The starting design is a 76-residue helical minibinder, and its target is an archaeal cobalamin adenosyltransferase-like domain-containing protein.

Starting binder: MNRYQHSLLTFVISLIINGKTPASKPEKLASIDAAEEAVLNGDVEEIRRLADYYANSPEEIDRFEYKLSKYIKDQQ

Target: MWQYIVLIKPCLLLFTCPGDSGDTVVYWKGSARPVRKDDPVVKLYGALDTAIAYSHKAANLIPRPQARIMRLVAFSLMELGFYLATGRAEYLDTATALYRRALKLAYAAAPEGRLGSWLACASPECSAVDEARVWIRWAERRLVSLGEAPAAKLLNQLSNLAFEVMRTLPHIEYRHRNID

In silico complex, binder last:
């Protein structure tokens, strides 16, 4: 059983590519299958790839220790991708362990006593994390559509960690009662 | 750590973090470390002590006991 995340295969014969007929090949739970480029699995892998990219970007742009949290989020998303492509439980287990490490760091860094505040980012660093957060939520919706409840739960958890990181970066707190 | 250990530990950590029990952040962080050690060592009494201390509702206890039962069966 091969061990890598599903990629669109390059054109190897003639000048035709997988996209010539609107078809591509995906790996899902250890099986390769031809699908249309707009297939829900293709859309999911695109969303997951985007979430991974933005999570690494956030980790590159924010200070320590928050950068480590977003790096672990990115690695958890990558391990989740391996799980979805292969169906092998050890990848989901690894993704979960990475989430727990990030969760402990996020809890340790969390400010005390936050209540009822809406947060808007007031820095490029915070905005980069917010972008990762919303792309993780986008990928979550794709997993829900595919009936992948454990993977969708993990993405929800990872998006919540991204929110906790935003709380530690320059932001605006808005309370509907206190417009001063 | 196997699937059942991961499932139980992740849930117990959630109980600790979200627990309304009066506990400081250093105490909760120590409880997380204790949960990790207890799950790795098969210390069911300590796992149950932590879950009972931090759970906020009977529903959380029920979910904990379900996960604990799977963990215990796997450890045998």
């Amino acid at each position: 059983m091969w061990q890598y995340i599903v990629l669109i295969k390059p054109c190897l014969l003639l000048f035709t590519c997988p996209g010539d007929s609107g078809d591509t090949v995906v790996y899902w739970k250890g099986s390769a299958r031809p699908v249309r480029k707009d297939d829900p699995v293709v859309k999911l892998y695109g969303a997951l790839d985007t979430a991974i990219a933005y999570s690494h970007k956030a980790a590159n742009l924010i200070p320590r220790p928050q950068a480590r949290i977003m790096r672990l989020v990115a690695f958890s998303l990558m391990e989740l991708g391996f799980y979805l492509a292969t169906g092998r439980a050890e990848y989901l287990d690894t993704a979960t362990a990475l989430y727990r490490r990030a969760l402990k760091l996020a809890y340790a860094a969390a400010p005390e006593g936050r209540l009822g505040s809406w947060l808007a980012c007031a820095s490029p660093e915070c905005s980069a994390v917010d972008e990762a957060r919303v792309w993780i939520r986008w990928a979550e919706r794709r997993l829900v559509s595919l009936g992948e409840a454990p993977a969708a739960k993990l993405l929800n958890q990872l998006s919540n960690l991204a929110f906790e990181v935003m709380r530690t970066l320059p932001h605006i707190e808005y309370r509907h009662r206190n417009i001063d | 750590m196997n699937r059942y250990q991961h499932s139980l530990l992740t849930f117990v950590i959630s109980l600790i973090i979200n627990g309304k029990t009066p506990a400081s952040k250093p105490e909760k962080l120590a409880s997380i470390d204790a949960a990790e050690e207890a799950v790795l060592n098969g210390d069911v009494e300590e796992i149950r002590r932590l879950a009972d201390y931090y759970a906020n509702s009977p529903e959380e206890i029920d979910r904990f006991e379900y996960k604990l039962s799977k963990y215990i069966k796997d450890q045998q």

The binder rests its first two helices against a mostly helical patch. On helix 1, His6, Leu9, Thr10 and Ile13 gather around target Arg100, while Ile17 reaches target Leu103 and Tyr107. On helix 2, Lys25, Lys28 and Leu29 also meet target Tyr107, and Ile32 and Asp33 engage target Lys104.

All structures and binding effects here are computed, with no experimental test. Each design is made from the best one so far, called the template, and compared with it. Mutations are always in the binder.

## Design 1

Ile17Val shortens a helix 1 side chain that lies against target Leu103 and Tyr107. What is the call: keep, cut, or indifferent?

Cut; predicted binding worsens. Valine still touches both partners, and binder Thr10 gains contact with target Thr96. With one carbon fewer, valine probably fills this hydrophobic spot less well.

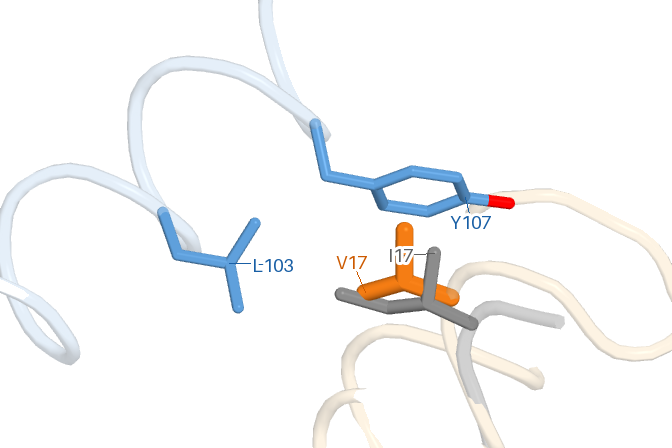
Ile17Val beside target Leu103 and Tyr107, with the old side chain gray, the new one orange and target residues blue. These views use one predicted model apiece and draw its polar contacts as dashes; the text counts only contacts that most of the models share.

## Design 2

Asp33Tyr puts an aromatic ring on helix 2, where aspartate forms a salt bridge with target Lys104. Where does it land relative to the template?

Below it, in the prediction. Tyrosine only grazes the lysine. Binder Glu36 now touches that lysine and pairs with its charge, but this apparently cannot make up for the original bridge.

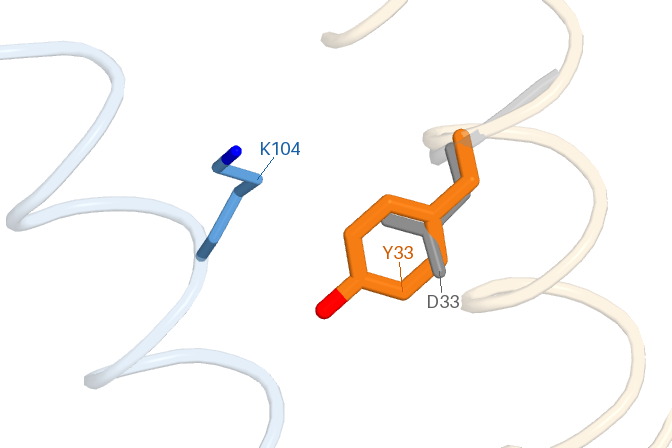
Asp33Tyr beside target Lys104.

## Design 3

Ile13Glu replaces a helix 1 residue that leans on target Arg100 with an acid. Is this a better binder than the template?

No, it is predicted to be far poorer. No reliable bound arrangement emerges, so the new contacts are unknown. Although glutamate can pair with arginine, partly burying a charge here may cost more than any pairing returns.

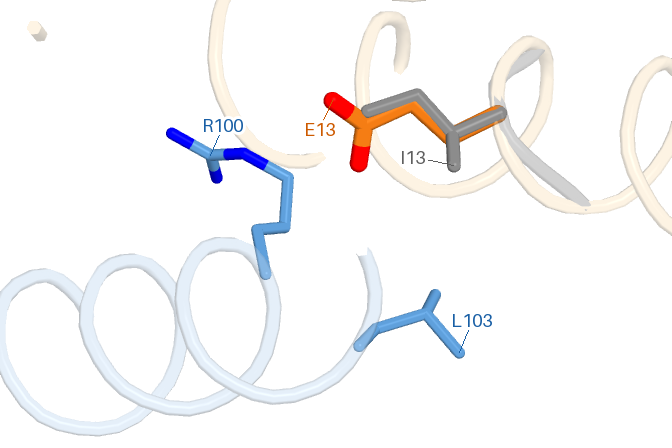
Ile13Glu laid onto the template's pose, with target Arg100 and Leu103.

## Design 4

Leu9Ile moves the branch point of another helix 1 side chain resting on target Arg100. How does it bind compared with the template?

It is expected to bind more weakly. Isoleucine meets the same arginine, so the contacts do not explain the loss. Branching next to the backbone may suit this helical position poorly.

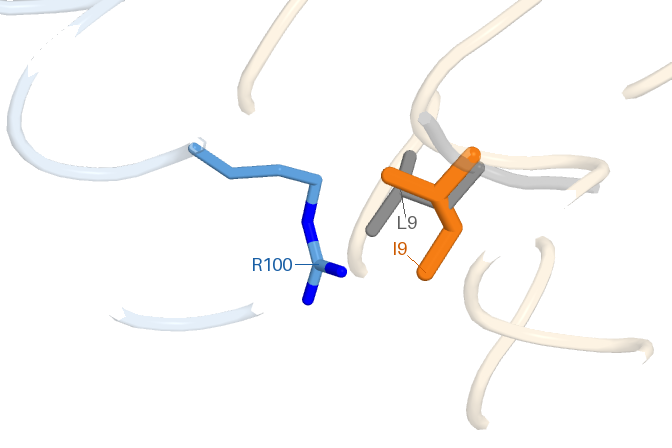
Leu9Ile beside target Arg100.

## Design 5

Ile17Phe brings a ring to the position touching target Leu103 and Tyr107. Should it bind worse than the template?

Yes, far worse by prediction, and the model cannot place the binder with confidence. The rigid ring may crowd its neighbors. Together with the valine result, this suggests a space closely matched to isoleucine.

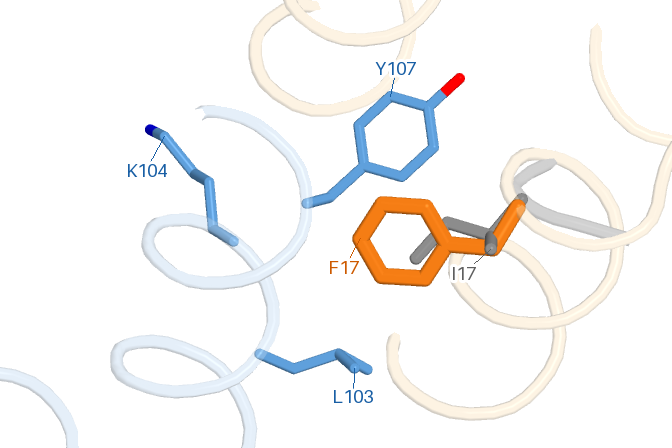
Ile17Phe with target Leu103, Lys104 and Tyr107.

## Design 6

Asp33Trp exchanges the acid paired with target Lys104 for an indole ring. Will it let the binder engage the target more strongly?

No, modeled binding is far weaker, with no dependable pose to inspect. Both aromatics tried here remove the negative charge, and tryptophan's greater bulk may add to that cost.

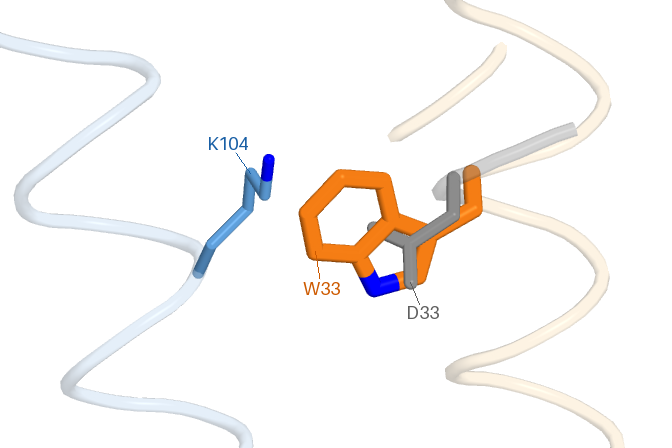
Asp33Trp beside target Lys104.

## Design 7

Met1Trp enlarges the binder's first residue, which sits in a loop and only brushes target Arg100. Keep, cut, or indifferent?

Indifferent; predicted binding is flat. Tryptophan makes equally little contact, suggesting that this end contributes little. The starting design remains the template.

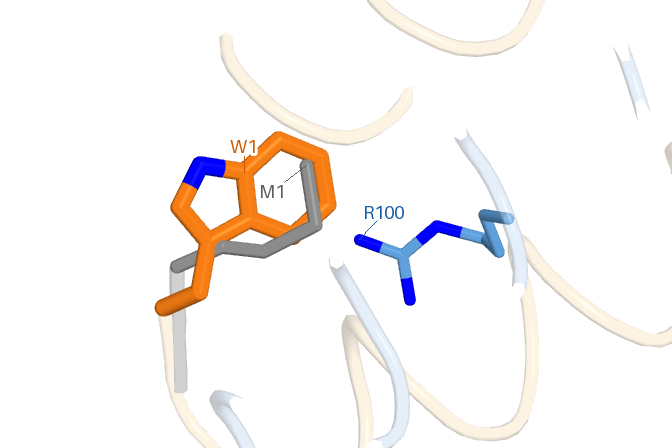
Met1Trp with target Arg100.

## Design 8

Ser14His changes a small helix 1 residue that has no consistent contact with the target. Where does it land relative to the template?

Above it in predicted binding, so it becomes the new template. Histidine lies against target Tyr99 and forms a hydrogen bond with it. Its polar ring probably spans a gap that serine is too short to cross.

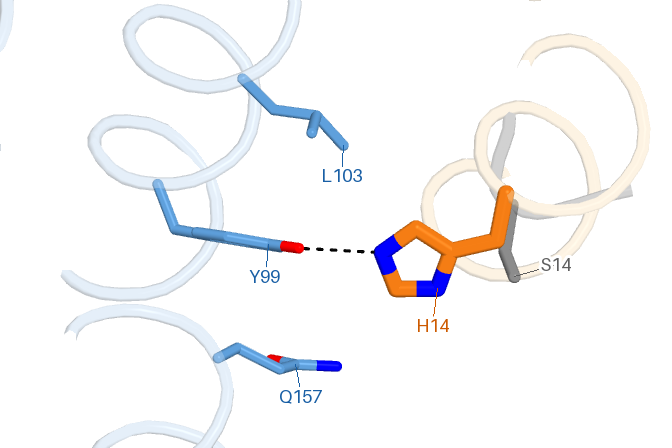
Ser14His with target Tyr99, Leu103 and Gln157.

## Design 9

Arg3Thr/Thr21His alters two sites. In the current template, Arg3 on helix 1 touches target Leu92 and forms a salt bridge with target Asp93, while loop residue Thr21 has no lasting target contact. Is this version the better binder?

No, the two are predicted to be on par, and the template stays. Binder Thr3 hydrogen-bonds to target Asp93, perhaps offsetting the lost arginine contacts. Binder His21 finds no steady partner on the target.

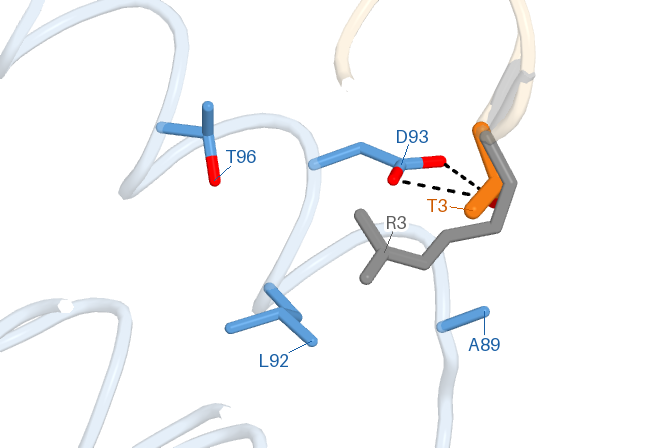
Arg3Thr with target Ala89, Leu92, Asp93 and Thr96.

## Design 10

His6Gln/Ile61Leu changes a helix 1 histidine that touches target Asp93 and hydrogen-bonds to target Arg100, plus a helix 4 residue without regular target contact. How does it bind compared with the template?

More weakly, the model predicts. Glutamine keeps both interactions and adds a hydrogen bond to the backbone of target Asp93, but binder Thr10 loses its hydrogen bond to target Arg100. The histidine ring may help position that arginine, though the effects of the two mutations cannot be separated.

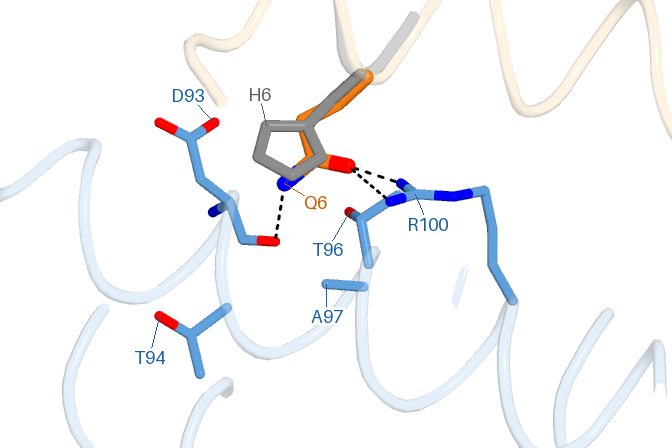
His6Gln with target Asp93, Thr94, Thr96, Ala97 and Arg100.

## Design 11

Arg3Thr alone replaces the arginine that contacts target Leu92 and Asp93. Should it bind worse than the template?

No, it is expected to bind about the same, and it is not carried forward. Threonine again hydrogen-bonds to target Asp93, which seems an even trade for arginine's packing and salt bridge.

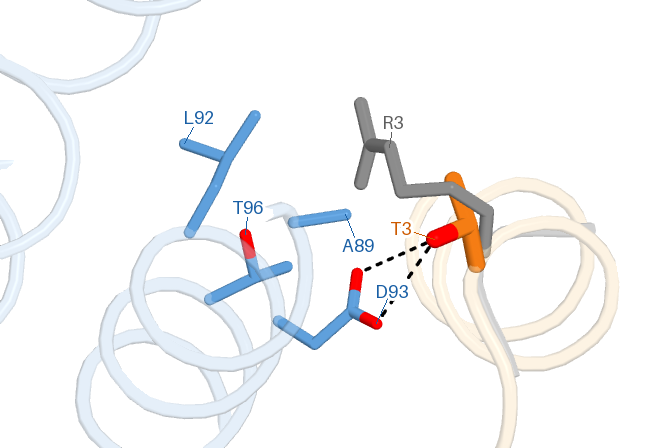
Arg3Thr near target Ala89, Leu92, Asp93 and Thr96.

## Design 12

Leu9Ala trims the leucine lying against target Arg100 to a methyl group. Will the binder engage the target more strongly?

Yes, more strongly by prediction, and Ala9 joins His14 in the template. Alanine still touches target Arg100, which gains a salt bridge with binder Glu36, and binder His6 picks up target Ala97. Packing is lost between binder Ile13 and the arginine, and between binder Lys25 and target Ala108. Alanine favors helices and may leave room for the new charge pair, which neither leucine nor isoleucine seems to allow.

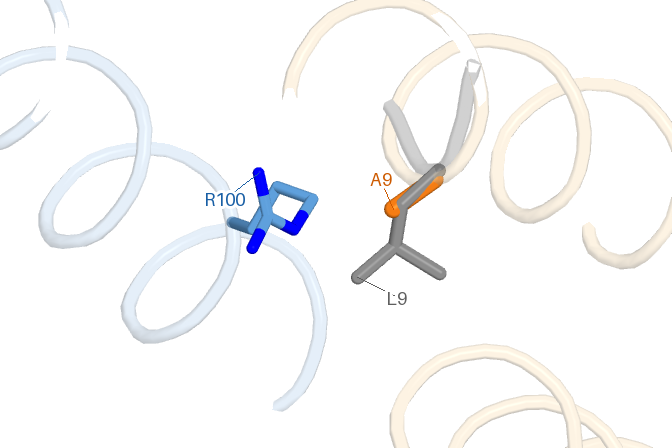
Leu9Ala beside target Arg100.

## Design 13

Arg3Thr/Ile13Val shortens two helix 1 residues. In this template, Arg3 hardly reaches target Asp93, and Ile13 only skims target Arg100 and Leu103. Keep, cut, or indifferent?

Keep; predicted binding improves, and both mutations enter the template. Binder Thr3 hydrogen-bonds to target Asp93 through both backbone and side chain, while Val13 stays in marginal contact. Binder Lys25 regains target Ala108, and binder Glu36 settles against target Arg100. Threonine may help now that there is no salt bridge to give up, or valine may ease the fit; neither can be credited alone.

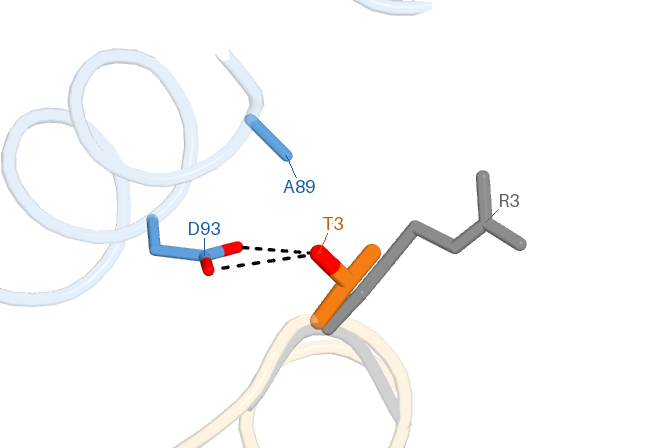
Arg3Thr with target Ala89 and Asp93.

## Design 14

Asp33Glu/Glu36Leu lengthens the helix 2 acid paired with target Lys104 and puts a hydrophobic residue in place of the one paired with target Arg100. Where does it land relative to the template?

Far below it in the prediction, with no trustworthy bound structure. Leucine cannot form a salt bridge, and the longer acid may misplace its charge. Either or both could be responsible.

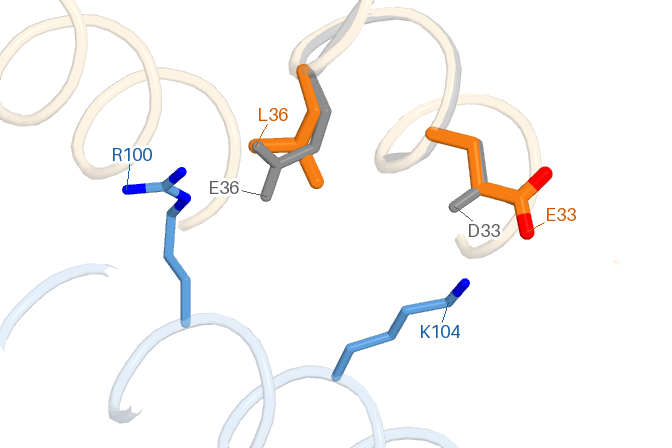
Asp33Glu/Glu36Leu laid onto the template's pose, with target Arg100 and Lys104.

## Design 15

His6Thr/Lys25Val alters both interface helices. Binder His6 touches target Asp93, Thr96 and Ala97 and hydrogen-bonds to Arg100. Binder Lys25 lies along target Tyr107 and Ala108 and hydrogen-bonds to the target backbone at Tyr107 and Ala110. Is this a better binder than the template?

No, it is predicted to be much poorer, and it sits differently. Binder Thr6 meets target Asn60, while binder Val25 scarcely reaches target Ala97. The shorter side chains probably release anchors at opposite ends of the interface, though each one's share is unknown.

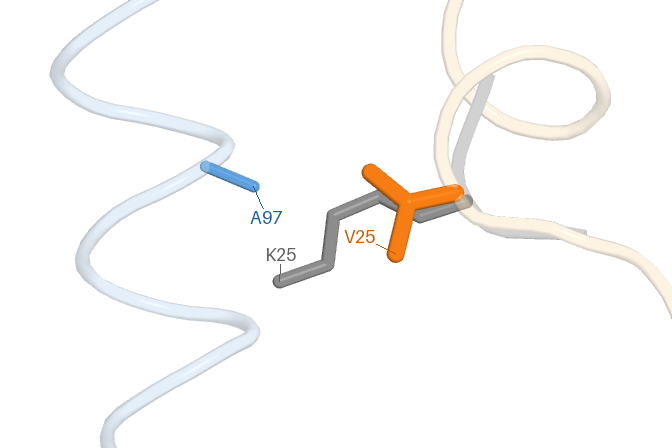
Lys25Val near target Ala97, with the old binder laid onto the new pose.

## The resulting binder

The best overall is design 13, which carries Arg3Thr/Leu9Ala/Ile13Val/Ser14His. It is predicted to bind far better than the start, and its interface is modeled with confidence.

Final binder: MNTYQHSLATFVVHLIINGKTPASKPEKLASIDAAEEAVLNGDVEEIRRLADYYANSPEEIDRFEYKLSKYIKDQQ

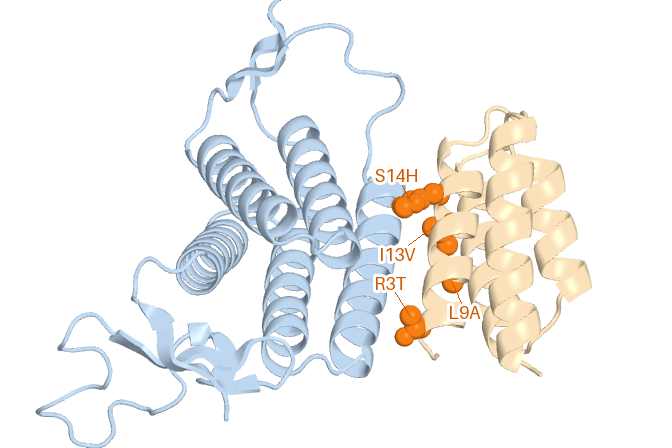
The final complex, with the target pale blue, the binder pale orange and side chains that differ from the start as orange spheres.

The predictions favor a binder that surrounds target Arg100 and Lys104 with complementary partners. That means acids at binder positions 33 and 36, hydrogen bonds from His6 and Thr10, and a small side chain at position 9. Binder His14 adds a polar ring against target Tyr99, and binder Thr3 offers hydrogen bonds to target Asp93, although its gain appears only alongside Ala9 and Val13.

Toward target Leu103 and Tyr107, the favored binder fits isoleucine at position 17 and uses Lys25 to reach the target backbone. Binder Lys28, Leu29 and Ile32 supply further packing but are never varied.

The predictions argue against aromatics at binder position 33, an acid at 13, isoleucine at 9, and either valine or phenylalanine at 17. They also favor leaving the binder's Asp33 and Glu36, and its His6 and Lys25, intact, since the replacements tried for each pair sharply weaken modeled binding.